# Editing a minibinder against a CUE domain-containing protein

The target was a bacterial CUE domain-containing protein.

Target sequence: MKADWREHIVSTPDVLRGKPRIKGTRIPVSLILGYLAAGNTIEEIKEEFPDLTKEQIVACLDYARDLSEYEVAV

Starting binder sequence: SEMEENLIILKLIVTIIKIVFEMKAKGKLSDKEVKEFGNAIKGLAYMINKEFYKGLKEIIKKFGLKKFLEEFVKKHPNTKVSKAIKKLLN

Here is the predicted structure of the unmutated complex.
Amino acid sequence: MKADWREHIVSTPDVLRGKPRIKGTRIPVSLILGYLAAGNTIEEIKEEFPDLTKEQIVACLDYARDLSEYEVAV
Amino acid sequence: SEMEENLIILKLIVTIIKIVFEMKAKGKLSDKEVKEFGNAIKGLAYMINKEFYKGLKEIIKKFGLKKFLEEFVKKHPNTKVSKAIKKLLN
């Protein structure tokens, strides 16, 4: 049932040279993943990035899960 | 293209994160070492090109990831992410 990360994550060549980022921000997905890997909670991340929602942070995790399940299509 | 390269870069980061948590589950990394790893990944988030790859090589060395990345490449020999891993390990 969870919302698709595609609603929250974008990549465009003119922002961060196309690094995947949270839509409407310059926050790369990899930054959020680093916070989560370091053991930060969603609430701690929201303290650091007050304008982010839980859904946006979860979308970064959903994007990472999808990539780790990525098959070798290419 | 820069967009395709940056997608591959993120796939590299995701692959490495997965490997680190597998190592933690096997008792090969402590909670503290995984926290240090996460902080190191945060430091790479805005790096571009040579700086990113230099930083990633340092992380691979610091956390002993080489053998696990080699195993990943054996399981997935023909993916773009595996080709990128091979270049990193040279």

All structures and binding outcomes described here were computed, not measured.

## Step 1: K42E

The K42E variant was set against the starting binder, the first parent sequence, and its predicted binding was far inferior. In helix 2 of the binder, K42 had rested against target L31, G34 and Y35. With glutamate there, the binder could not be placed reliably. Lysine's hydrocarbon stem probably suited this largely nonpolar patch better than a shorter, acidic side chain did.

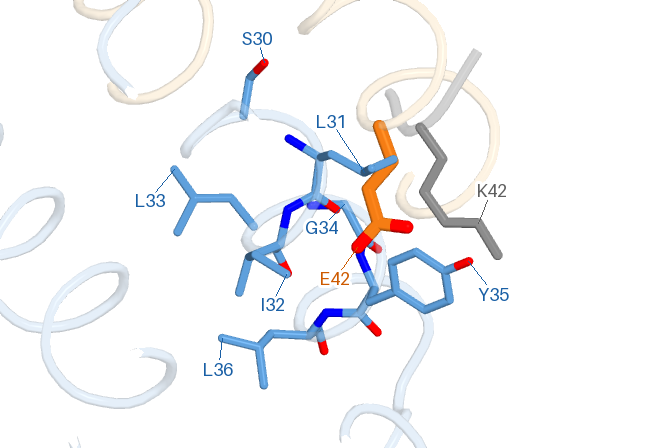
K42E is overlaid on the parent's pose, with the old side chain gray, the new one orange and target residues, including L31, G34 and Y35, blue. Each close-up shows one of several predicted models, with close polar atoms joined by dashes; the text follows the consensus of the predictions, so the two can differ.

## Step 2: L10V + K35L + K42G

When L10V + K35L + K42G was introduced into the parent sequence, predicted binding declined sharply. L10, in binder helix 1, had nestled among target P20, V29, S30, Y63 and L67, whereas K35, in helix 2, only grazed target A38. No dependable complex emerged. Shortening L10 and removing the K42 side chain may both have cost packing, but their effects were not separated.

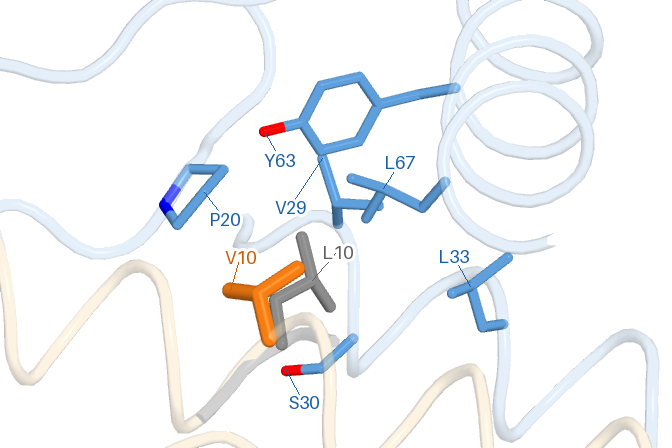
L10V is overlaid on the parent's pose among target P20, V29, Y63 and L67.

## Step 3: N6Y + K11W + I41Y

Given N6Y + K11W + I41Y, the variant was expected to fall far short of the parent sequence in binding. In binder helix 1, N6 had hydrogen-bonded to the backbone of target R17, and K11 had leaned on target L67. I41, in helix 2, had covered target G34. The variant's placement was uncertain, perhaps because the aromatic rings were too bulky for these sites.

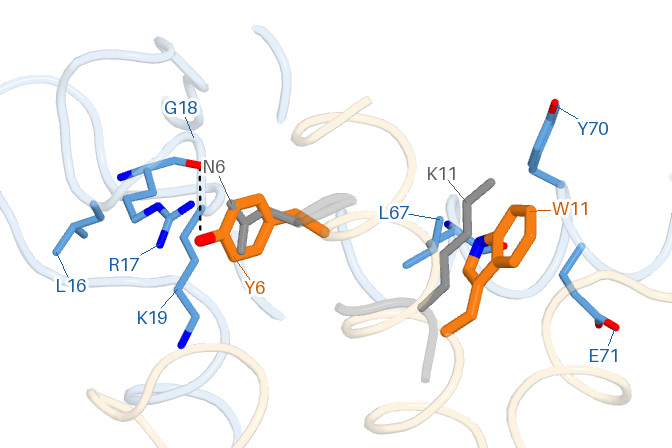
N6Y and K11W appear with target R17, G18, K19 and L67.

## Step 4: L7M

Set against the parent sequence, the L7M variant showed superior predicted binding, and the edit was carried forward. Like the leucine before it, this helix 1 methionine only brushed target Y63 and L67. Elsewhere, binder loop residue Y46 gained a hydrogen bond to the backbone of target R26. The flexible methionine may have let the binder settle differently, although its own contacts did not explain the gain.

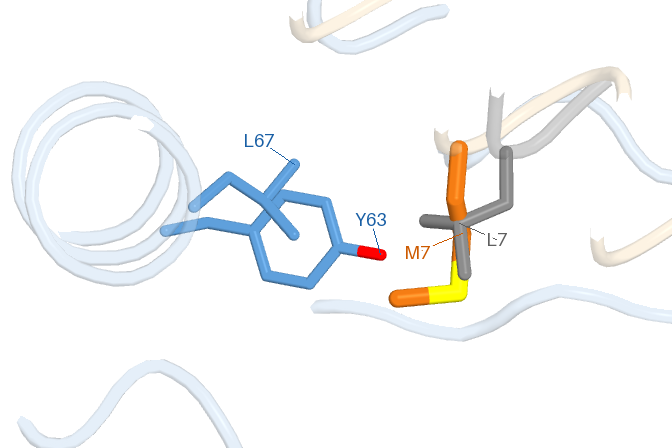
L7M appears beside target Y63 and L67.

## Step 5: V14R + F37Y + I41A

When V14R + F37Y + I41A entered the parent sequence, now carrying M7, predicted binding fell steeply. Binder V14, in helix 1, had met target A64, while in helix 2, F37 had skimmed target A37 and I41 had covered target G34. The variant found no convincing orientation. Arginine may have crowded a small nonpolar site, or alanine may have left a gap over the glycine.

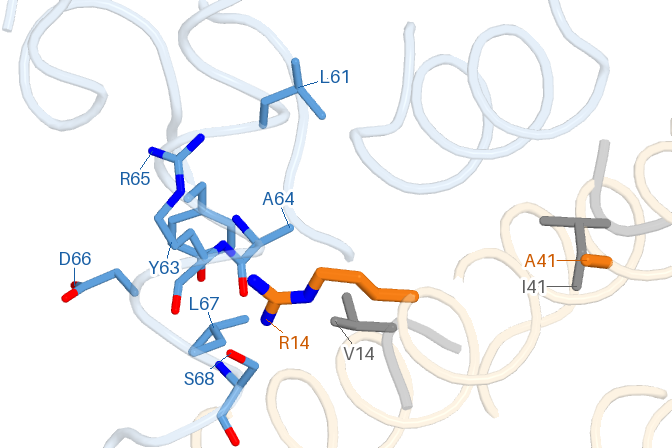
V14R and I41A are overlaid on the parent's pose, with target Y63, A64 and L67.

## Step 6: K35F

Given K35F, the variant was expected to bind far less well than the parent sequence. Both lysine and phenylalanine at this helix 2 position lay against target A38, so the local contact did not account for the drop. Binder Y46, however, lost its hydrogen bond to target R26, suggesting that the edit disturbed the fit elsewhere.

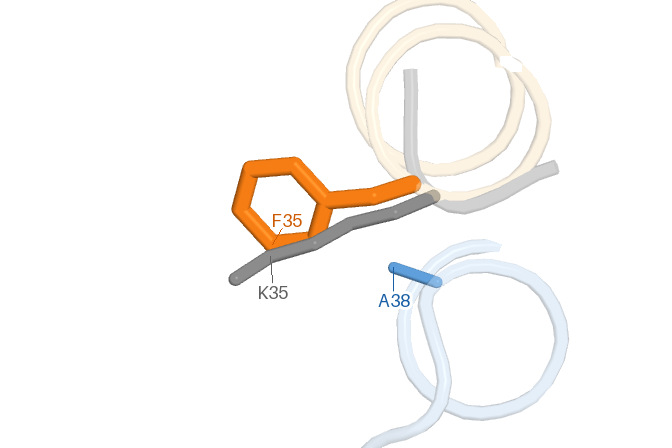
K35F is shown with target A38.

## Step 7: N39S

The N39S variant was compared with the parent sequence, and its computed binding was much poorer. Asparagine and serine alike, in binder helix 2, made only glancing contact with target A38. The bond from binder Y46 to target R26 again disappeared. That loss may have contributed, but the contacts did not reveal why so small an edit caused it.

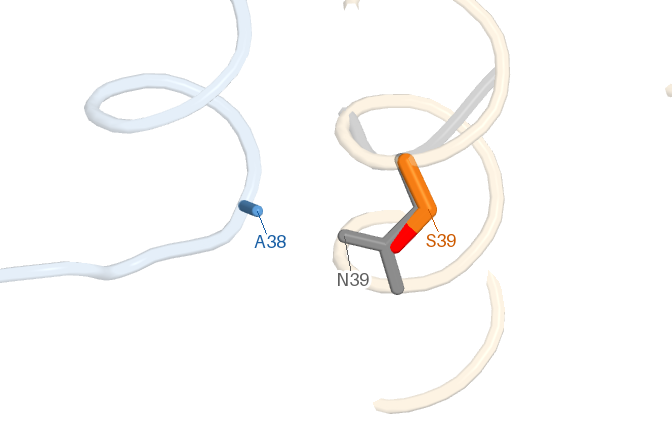
N39S is drawn beside target A38.

## Step 8: F21I

When F21I was introduced, predicted binding held about steady, and the parent sequence was retained. F21, in binder helix 1, had rested on target A37, whereas isoleucine kept no lasting contact. Meanwhile binder I17 picked up target A37, and binder M7 settled against target L67. This new nonpolar packing may have offset the missing ring.

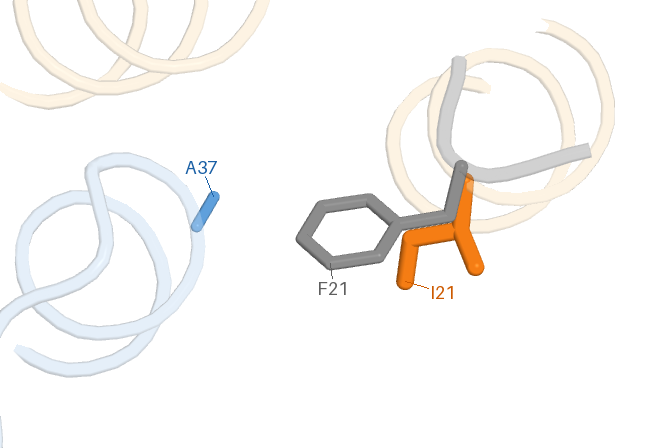
F21I appears with target A37.

## Step 9: M3F + A45L + I48F

With M3F + A45L + I48F, the variant was expected to trail the parent sequence in binding by a wide margin. Binder M3 in helix 1, A45 in helix 2 and I48 in the following loop had touched target S11, L31 and R17, respectively. Every replacement added bulk, and no reliable arrangement resulted. Crowding was plausible, especially where alanine's methyl group already reached the target, but no edit was tested alone.

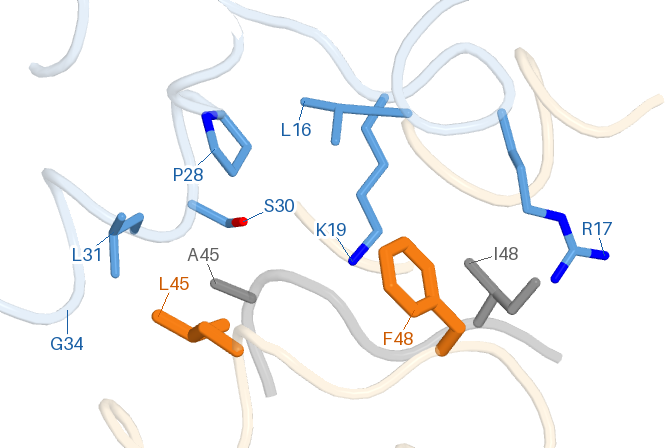
A45L and I48F are shown with target R17, P28 and L31.

## Step 10: N6D

Set against the parent sequence, the N6D variant was far inferior in predicted binding. Binder N6 had hydrogen-bonded to the backbone of target R17 and lain along target G18 and K19. Aspartate left the complex poorly defined, despite its similar size and the positive charges nearby. Asparagine's amide can donate a hydrogen bond to a backbone carbonyl, which a carboxylate cannot, and this probably mattered more than charge.

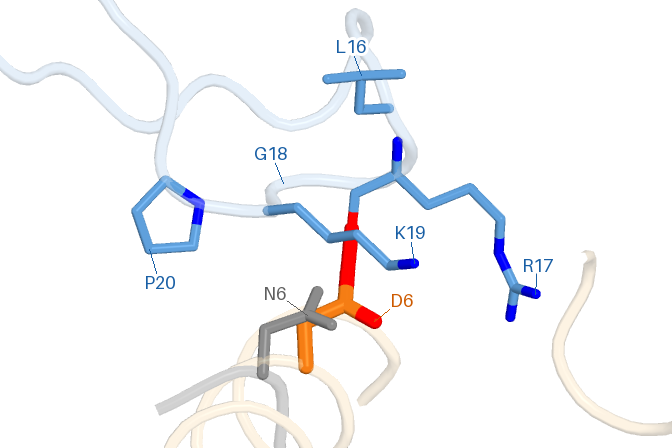
N6D appears beside target R17, G18 and K19.

## Step 11: E2K + G38E + I41E

When E2K + G38E + I41E was introduced into the parent sequence, modelled binding declined greatly. E2, in binder helix 1, had formed a salt bridge with target R17. In helix 2, G38 had lightly touched target G34, A37 and A38, with I41 also over G34. The variant could not be positioned with confidence. Lysine may have repelled the arginine, and the glutamates may have forced charge against a closely approached, uncharged surface.

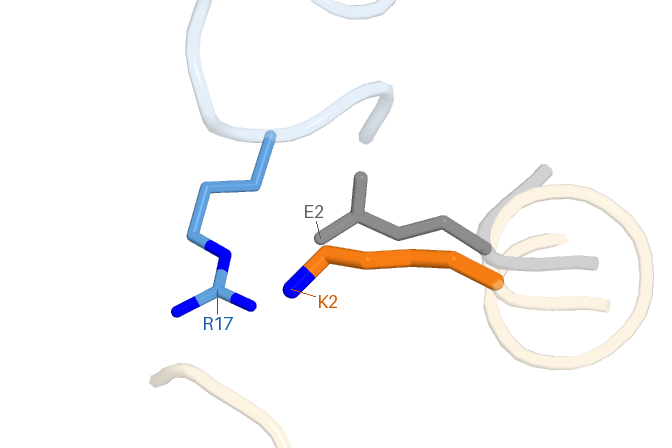
E2K is overlaid on the parent's pose beside target R17.

## Step 12: F37L + K42E + I48V

Given F37L + K42E + I48V, the variant was expected to fall far below the parent sequence in binding. Binder F37 had grazed target A37, I48 had met target R17, and K42 had spanned target L31, G34 and Y35. No trustworthy complex was obtained. K42E alone had done comparable harm in step 1, so it may have sufficed here, leaving the other edits unjudged.

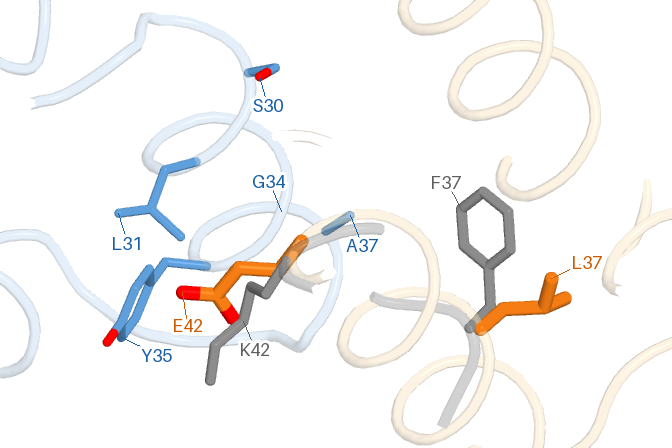
K42E and F37L are overlaid on the parent's pose, with target L31, G34, Y35 and A37.

## Step 13: M3S + F21V + K42V

The M3S + F21V + K42V variant was set against the parent sequence, and its predicted binding was inferior. The smaller binder residues S3 and V21 let go of target S11 and A37, although binder I17 reached A37 instead. V42 preserved lysine's contacts with target L31, G34 and Y35, suggesting that this patch accepted hydrocarbon without a positive charge. The decline could not be assigned to one edit.

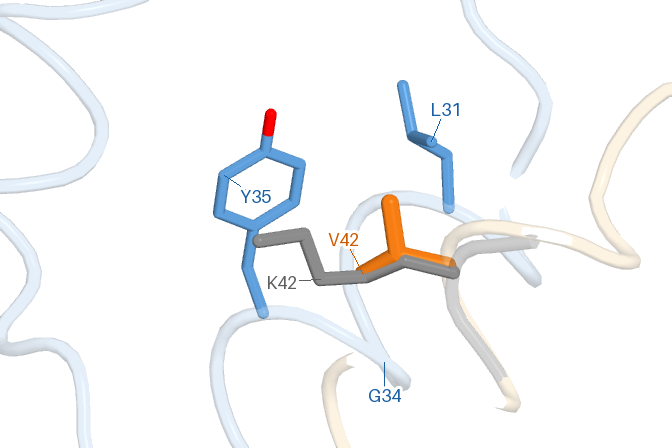
K42V is shown against target L31, G34 and Y35.

## Step 14: M3F + L10V + F37P

When the parent sequence received M3F + L10V + F37P, predicted binding dropped sharply. Binder M3 had met target S11, L10 had filled the site around target V29 and Y63, and F37 had brushed target A37. The variant's position was unresolved. Valine may have underfilled the L10 site, as suspected in step 2, while proline, lacking a backbone amide hydrogen, may have distorted binder helix 2.

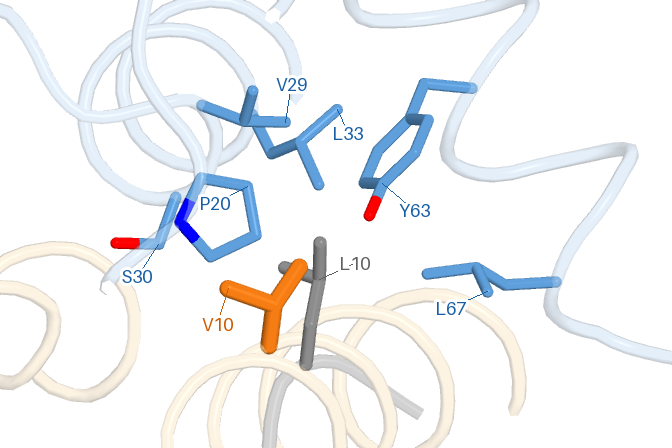
L10V is overlaid on the parent's pose near target P20, V29, S30, Y63 and L67.

## Step 15: F21Y + K42R + N49D

Given F21Y + K42R + N49D, the variant was expected to surpass the parent sequence in binding, and all three edits were carried forward. Binder Y21 kept its ring on target A37 and added a hydrogen bond to that residue's backbone. R42 retained lysine's packing and hydrogen-bonded to target Y35. In binder helix 3, D49 formed a salt bridge with target R17, which asparagine had scarcely reached.

Binder M7 and I17 also gained packing on target L67 and A37, respectively, as they had without net benefit in step 8. Adding polar bonds while preserving packing probably helped, though no single edit could be credited.

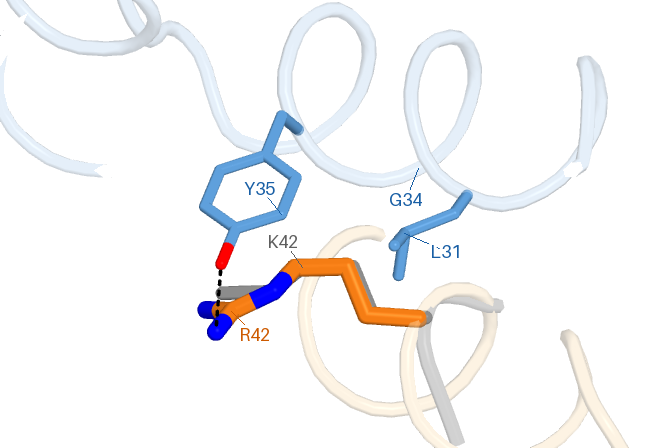
K42R appears with target L31, G34 and Y35.

## Step 16: E2P + R42K + I48D

Set against the new parent sequence, the E2P + R42K + I48D variant was superior in predicted binding, and its edits were kept. Binder P2 gave up glutamate's salt bridge to target R17, and D48 only skimmed that arginine, where isoleucine had pressed against it. The restored K42 kept its packing but lacked the hydrogen bond to target Y35. Binder D49 also lost its salt bridge, while the backbone of binder M47 gained a hydrogen bond to target R17.

These contacts did not readily explain the improvement. Proline is often tolerated at the start of a helix, and aspartate may have helped the binder loop settle beside the target's basic loop, but neither effect was isolated.

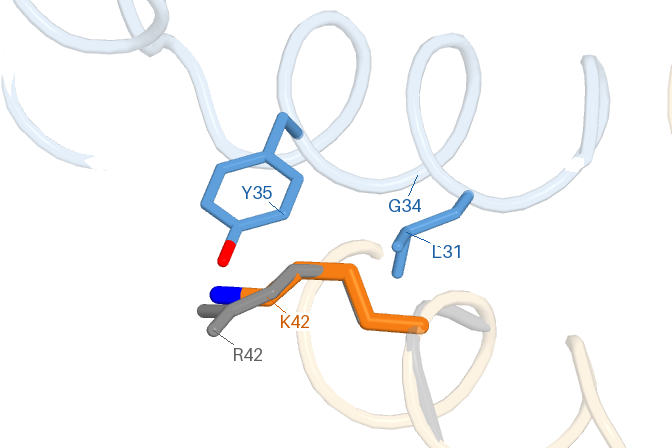
R42K is drawn with target L31, G34 and Y35.

## E2P + L7M + F21Y + I48D + N49D

The step 16 variant, carrying these net edits, was the best overall, with far better predicted binding than the starting binder and a confidently modelled interface.

Final binder sequence: SPMEENMIILKLIVTIIKIVYEMKAKGKLSDKEVKEFGNAIKGLAYMDDKEFYKGLKEIIKKFGLKKFLEEFVKKHPNTKVSKAIKKLLN

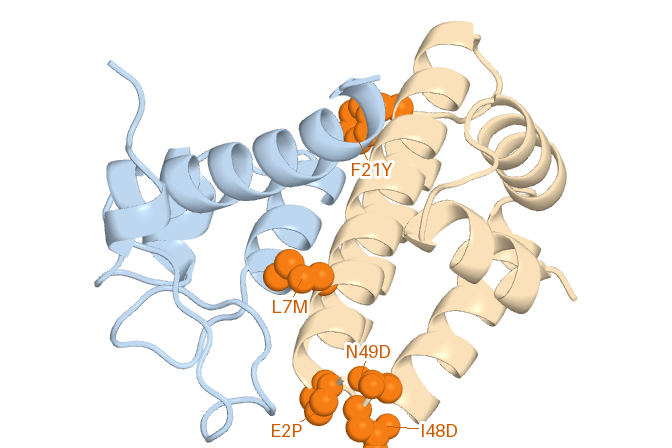
The whole final complex shows the target in pale blue, the binder in pale orange and side chains differing from the start as orange spheres.

## What the predictions favored

In binder helix 1, the predictions favored an amide at position 6 for the backbone of target R17 and G18, and leucine at 10 for the site around target V29 and Y63. Methionine at 7 lay on target Y63 and L67, while nonpolar V14 and I17 met target A64 and L33, respectively. Tyrosine at 21 offered target A37 both packing and a hydrogen bond.

In binder helix 2, the favored arrangement put isoleucine at 41 over target G34, small residues at 38 and 45, and long-stemmed lysine or arginine at 42 across target L31, G34 and Y35. The following binder loop supplied Y46, which covered target L16, P28 and L31 and bonded to the R26 backbone, and M47, whose backbone bonded to target R17 and K19.

The predictions most clearly disfavored acidic residues at binder positions 6 and 42, along with the seemingly peripheral edits K35F and N39S. Less certainly, because the edits came in groups, they argued against shortening L10, replacing I41, enlarging V14, G38 or A45, and placing proline within helix 2.